The target was a FecR protein domain-containing protein from Alphaproteobacteria: MGGVQQVLKAAALAVALAWSAAVGPAQADDRLIGTVKTAEGEVALVRGNATLAAAVGDDVQLHDRLRTGSDGSVGVTLNDGTLISLGPNSLFEFSEFEYAPQRGAFGFLGTIDGGTMLYSSGKVGKLAPDRTRIKTPISVIAVRGTRFAVGLPAAAGN

The starting binder was a 115-residue nanobody: QLQLVESGGGLVQAGGSMRLSCAASRNVVNYDMGWHRQAPGKQRELVAKILVGIISYADSVKGRFTISRDNTKNTVYLQMNSLKVEDTAVYYCAALRGLKGGTYWGQGTQVTVSS

The site combined a helix carrying target Trp19 with strands and loops around target Glu42, Ala53 and Asp58. Initially, binder Asp32, His36, Ala94 and Leu96 surrounded the tryptophan, CDR2 lay against target Glu42 through Ala44 and Arg67, and CDR3 made backbone hydrogen bonds to target Ala53 and Asp58.

Numbering is sequential along each chain, without an antibody scheme. All changes were in the binder, and "the reference" means the best design at that point. Every structure and binding effect here was computed, and none was measured in a lab.

## Mutant 1: positions 32, 97 and 99

The binder was altered by Asp32 to Glu, Arg97 to Tyr and Leu99 to Ile, and its predicted grip loosened. The original residues had rested on target Trp19, Ala53/Ala55 and Leu52/Asp58/Asp59, respectively. The mutant could not be placed reliably on the target, so I could not single out a culprit.

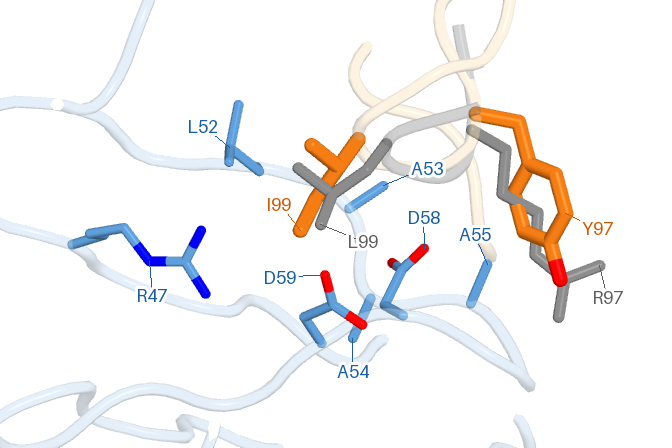
Leu99 to Ile and Arg97 to Tyr near target Ala53, Ala55 and Asp58, with old side chains gray, new ones orange and target residues blue. Here and below, any dashes link polar atoms that lie close in one sampled model; a bond that most other predictions lack is treated as absent in the text.

## Mutant 2: position 32

With Asp32 to Tyr alone, predicted affinity decreased relative to the reference. The CDR1 aspartate had sat against target Trp19. A bulky ring may have been hard to fit there, although no dependable structure emerged to show it.

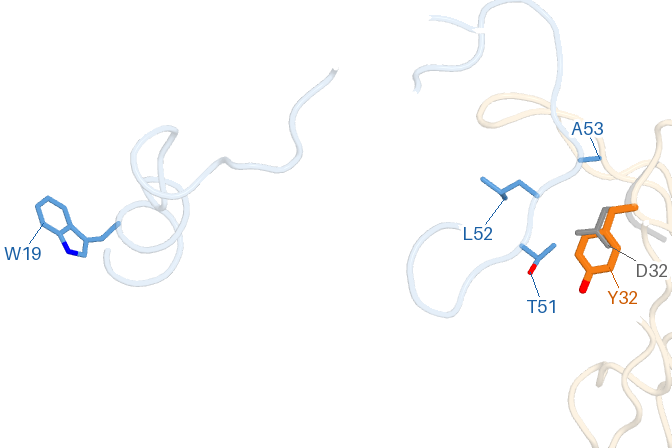
Asp32 to Tyr beside target Trp19, Thr51 and Ala53.

## Mutant 3: position 31

My reading of the prediction was that Tyr31 to Asp weakened binding. This CDR1 tyrosine had only grazed target Ala53, yet the mutant had no clear binding mode. So faint a contact did not explain the loss; perhaps the ring supported the loop's shape.

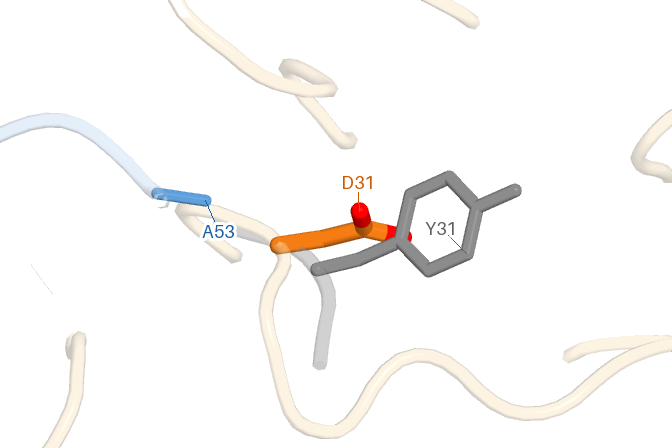
Tyr31 to Asp beside target Ala53.

## Mutant 4: positions 29, 97 and 99

The mutant with Val29 to Ala, Arg97 to Glu and Leu99 to Val behaved as a poorer binder in the modelling. Its placement was uncertain, whereas binder Val29 had met target Glu42, Arg97 had met target Ala53 and Ala55, and Leu99 had reached target Asp58 and Asp59. Reversing a positive charge near those aspartates could have hurt, but that change was not isolated.

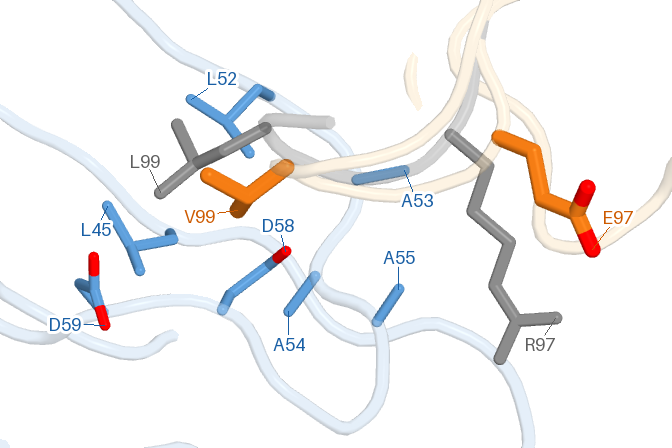
Leu99 to Val and Arg97 to Glu, overlaid on the reference pose, near target Ala55, Asp58 and Asp59.

## Mutant 5: positions 32, 49 and 94

After Asp32 to Ile, Lys49 to Glu and Ala94 to Arg, the binder was expected to bind more loosely. Binder Asp32 and Ala94 had touched target Trp19, while Lys49 had donated a hydrogen bond to the backbone of target Thr51. No convincing complex formed, possibly because glutamate could not donate that bond or because arginine crowded the tryptophan.

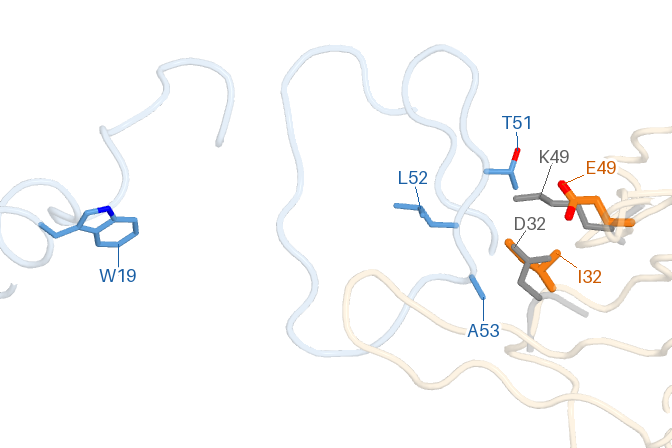
Asp32 to Ile and Lys49 to Glu near target Trp19 and Thr51.

## Mutant 6: positions 30, 51 and 98

Introduced into the reference, Asn30 to Gly, Leu51 to Tyr and Gly98 to Arg produced a predicted loss in binding. Binder Asn30 had brushed target Gly41 and Ala53, Leu51 had covered target Ala44, Leu52 and Ala53, and Gly98 had paired backbones with target Ala53. The new arrangement was unresolved, but larger side chains may have obstructed that close approach. The starting design remained the reference.

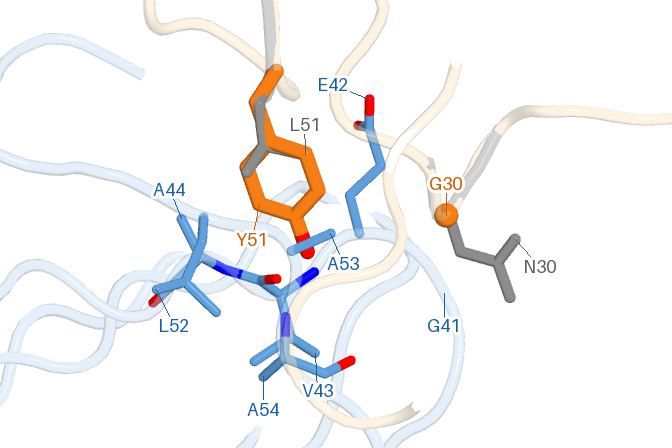
Leu51 to Tyr and Asn30 to Gly, overlaid on the reference pose, near target Gly41, Ala44 and Ala53.

## Mutant 7: positions 29 and 52

The binder was altered by Val29 to Ala and Val52 to Ala, which greatly tightened its predicted grip. Both valines had pressed against target Glu42. Binder Ala29 now rested on target Gly41, while Ala52 in CDR2 gave up target Val43 and Ala44, kept Glu42 and Arg67, and added a hydrogen bond from its backbone to Glu42.

Binder Leu51 and framework Arg69 also reached that glutamate, and framework Asn71 hydrogen-bonded to it. I inferred that smaller side chains let the carboxylate settle among polar partners, though neither change was tested alone. This became the reference.

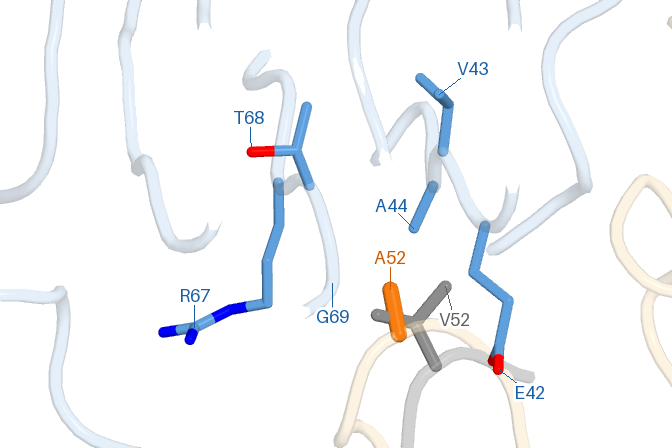
Val52 to Ala near target Glu42, Val43, Ala44 and Arg67.

## Mutant 8: positions 29, 52 and 56

With Ala29 to Val, Ala52 to Val and Ser56 to Thr, computed affinity fell far below the reference. The binder shifted, and target Glu42 lost its hydrogen bonds to binder residues 52 and 71, along with its contacts to Leu51 and Arg69. New bonds from binder Arg97 to the backbone of target Ala39 and Ala54 apparently did not compensate. Binder position 56 made no lasting contact before or after, so I suspected the valines.

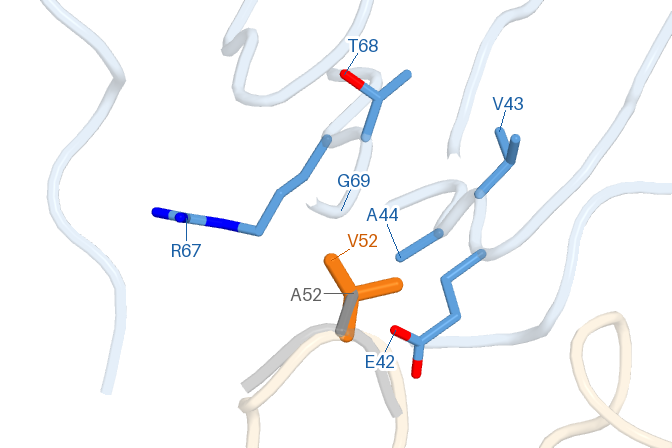
Ala52 to Val near target Glu42 and Arg67, with the old binder overlaid on the new pose.

## Mutant 9: positions 29, 52 and 96

My reading of the prediction was that Ala29 to Val, Ala52 to Val and Leu96 to Asp weakened binding severely. No trustworthy pose remained. The valines may again have crowded target Glu42, while binder position 96, by then only skimming target Ala53, gained a charge whose effect could not be separated from theirs.

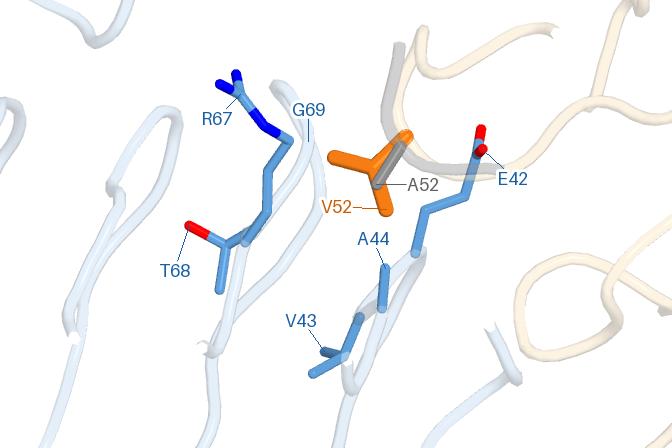
Ala52 to Val, overlaid on the reference pose, near target Glu42 and Arg67.

## Mutant 10: position 51

The Leu51 to Met mutant behaved as a badly compromised binder in the modelling. The CDR2 leucine had fitted against target Glu42, Ala44 and Ala53, whereas the methionine version found no well-defined placement. Both are hydrophobic and similar in size, so leucine's branched shape probably mattered.

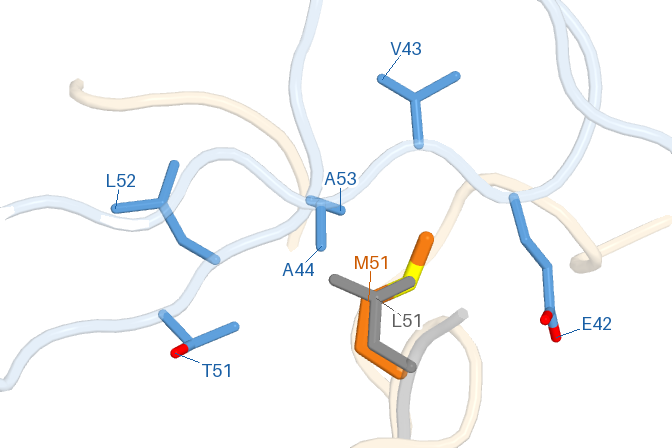
Leu51 to Met near target Glu42, Ala44 and Ala53.

## Mutant 11: positions 31 and 51

After Tyr31 to Lys and Leu51 to Phe, the binder was predicted to bind much more loosely. Its position became uncertain. A rigid ring may have fitted poorly where leucine had met target Ala44 and Ala53, but replacing binder Tyr31 had already been unfavorable alone, so either change could have contributed.

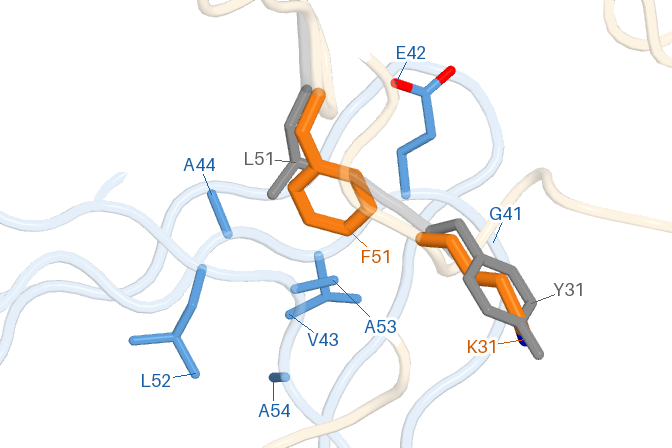
Leu51 to Phe and Tyr31 to Lys, overlaid on the reference pose, near target Glu42, Ala44 and Ala53.

## Mutant 12: positions 29, 32 and 96

Introduced into the reference, Ala29 to Val, Asp32 to Glu and Leu96 to Lys produced a loss in computed binding. The new residues kept the old contacts: valine on target Gly41, glutamate lightly on target Thr51 and Ala53, and lysine lightly on Ala53. The cost seemed indirect, since hydrogen bonds disappeared between binder Lys49 and the target Thr51 backbone, and between binder Asn71 and target Asp71.

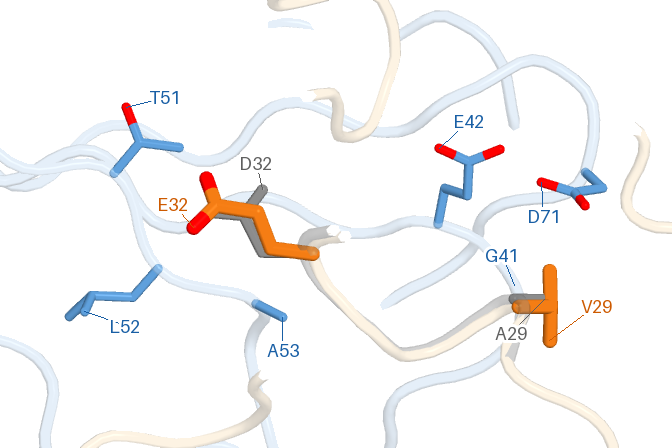
Ala29 to Val and Asp32 to Glu near target Gly41, Thr51, Ala53 and Asp71.

## Mutant 13: positions 98 and 99

The binder was altered by Gly98 to Lys and Leu99 to Met, and its modelled grip loosened. Both new side chains touched target Leu52, and methionine still reached target Asp58, but the backbone hydrogen bonds to target Ala53 and Asp58 were gone. Binder Lys49 also lost its bond to target Thr51, and binder Leu51 left target Glu42. Side-chain packing seemed a poor substitute for a closely aligned CDR3 backbone.

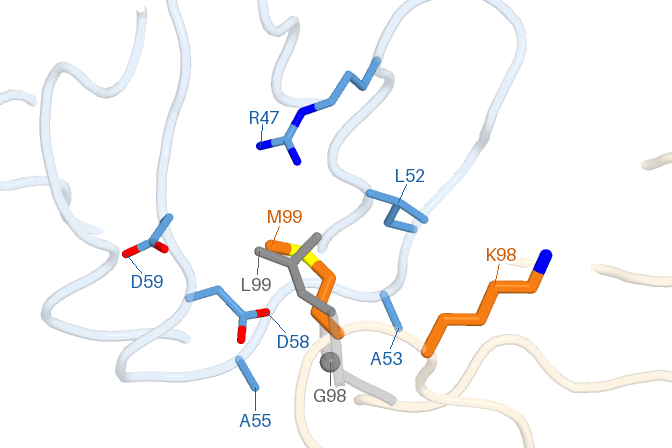
Leu99 to Met and Gly98 to Lys near target Leu52, Ala53 and Asp58.

## Mutant 14: position 96

With Leu96 to His, predicted affinity increased relative to the reference. The CDR3 leucine had made only glancing contact with target Ala53, whereas histidine lay against target Trp19. Its flat, polar ring plausibly suited the tryptophan's indole. As the only change, it earned the credit and joined the two alanines in the reference.

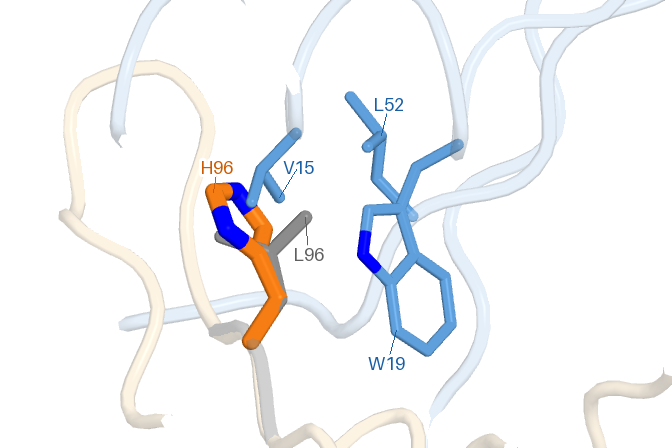
Leu96 to His near target Val15, Trp19 and Leu52, with the old binder overlaid on the new pose.

## Mutant 15: positions 32 and 52

My reading of the prediction was that Asp32 to Glu and Ala52 to Val weakened binding sharply. Binder Asp32 had been seated on target Trp19, which glutamate merely brushed. Binder Val52 kept the backbone bond to target Glu42 and regained target Val43 and Ala44, but binder Leu51 lost contact with Glu42. Both patches may have suffered, although these modest differences did not fully explain so large a drop.

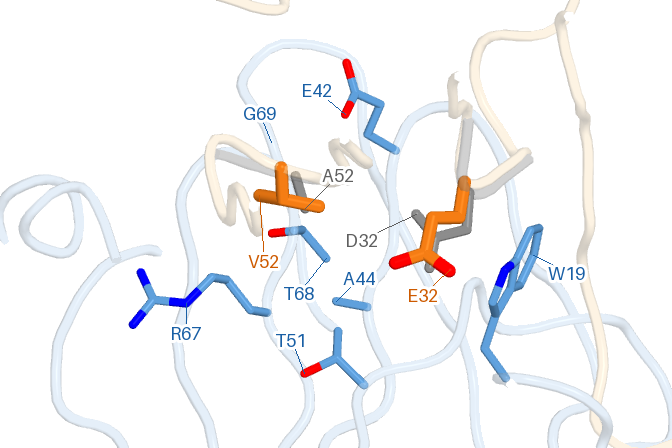
Ala52 to Val and Asp32 to Glu near target Trp19, Glu42 and Arg67.

## Mutant 16: positions 51, 97 and 99

The mutant with Leu51 to Ala, Arg97 to Met and Leu99 to Tyr behaved as a far weaker binder in the calculations. It yielded no credible complex. Alanine probably left a gap over target Ala44 and Ala53, while the CDR3 changes may have disturbed contacts with target Ala55, Asp58 and Asp59.

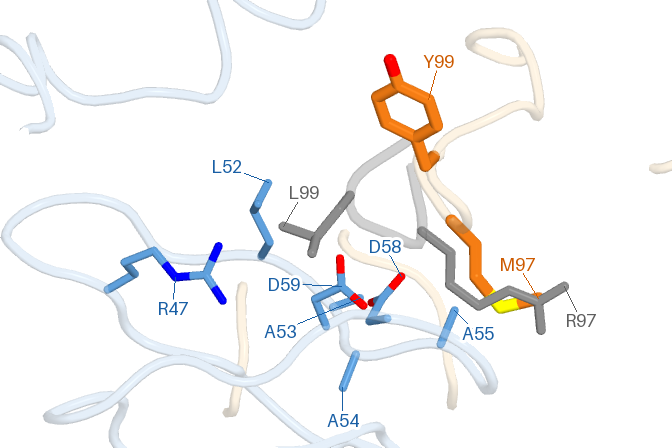
Leu99 to Tyr and Arg97 to Met, overlaid on the reference pose, near target Ala55, Asp58 and Asp59.

## Mutant 17: positions 28, 32 and 99

After Val28 to Ile, Asp32 to Leu and Leu99 to Ile, the binder was expected to bind tighter, and all three changes were kept. Binder Leu32 stayed on target Trp19, which gained packing from framework Leu46 and a hydrogen bond from binder Thr103. Binder Ile99 retained its backbone bond to target Asp58 and traded target Asp59 for Ala12. Binder Asn30 gained a bond to the target Gly41 backbone, while binder Asn71 lost its bond to target Asp71.

Binder position 28 had no persistent contact either way. A more hydrophobic setting for the tryptophan was a plausible explanation, but no change was isolated.

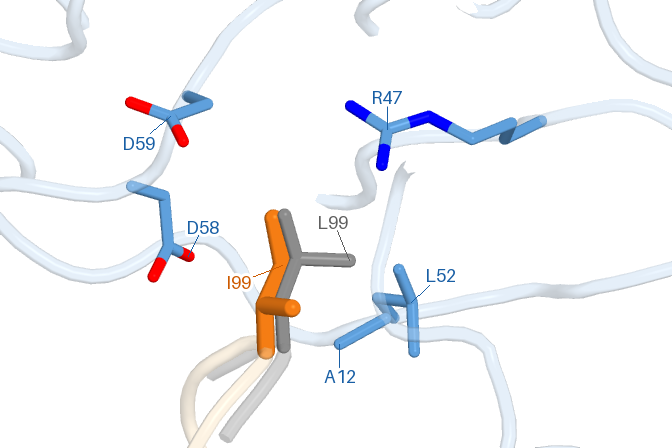
Leu99 to Ile near target Ala12, Asp58 and Asp59.

## What the predictions favored

Mutant 17 was the best overall, with a confidently modelled interface and far better predicted binding than the start. It carried Ile28, Ala29, Leu32, Ala52, His96 and Ile99.

Its sequence was: QLQLVESGGGLVQAGGSMRLSCAASRNIANYLMGWHRQAPGKQRELVAKILAGIISYADSVKGRFTISRDNTKNTVYLQMNSLKVEDTAVYYCAAHRGIKGGTYWGQGTQVTVSS

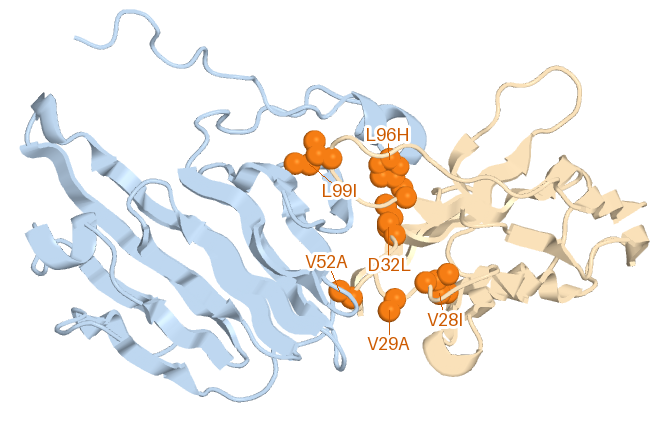
The whole final complex, with the target pale blue, the binder pale orange and side chains that differ from the start as orange spheres.

Around target Glu42, the predictions favored small side chains at binder positions 29 and 52. In the final model, the glutamate accepted hydrogen bonds from binder Asn71 and the Ala52 backbone, and formed a salt bridge with binder Arg69. Neighboring Leu51 was best left alone, since even methionine was costly.

Around target Trp19, they favored histidine at binder position 96, with a small Ala94, hydrophobic Leu32 and Leu46, and a hydrogen-bonding Thr103. Along target Ala53 and Asp58, they favored a close CDR3 backbone carrying Arg97, Gly98 and leucine or isoleucine at 99.

The clearest things to avoid in the binder were Met51, Tyr32 and Asp31, each unfavorable alone. On evidence from combined changes, the predictions also argued against valines at 29 and 52, glutamate at 32, aromatic rings or alanine at 51, aspartate or lysine at 96, and long side chains at 98.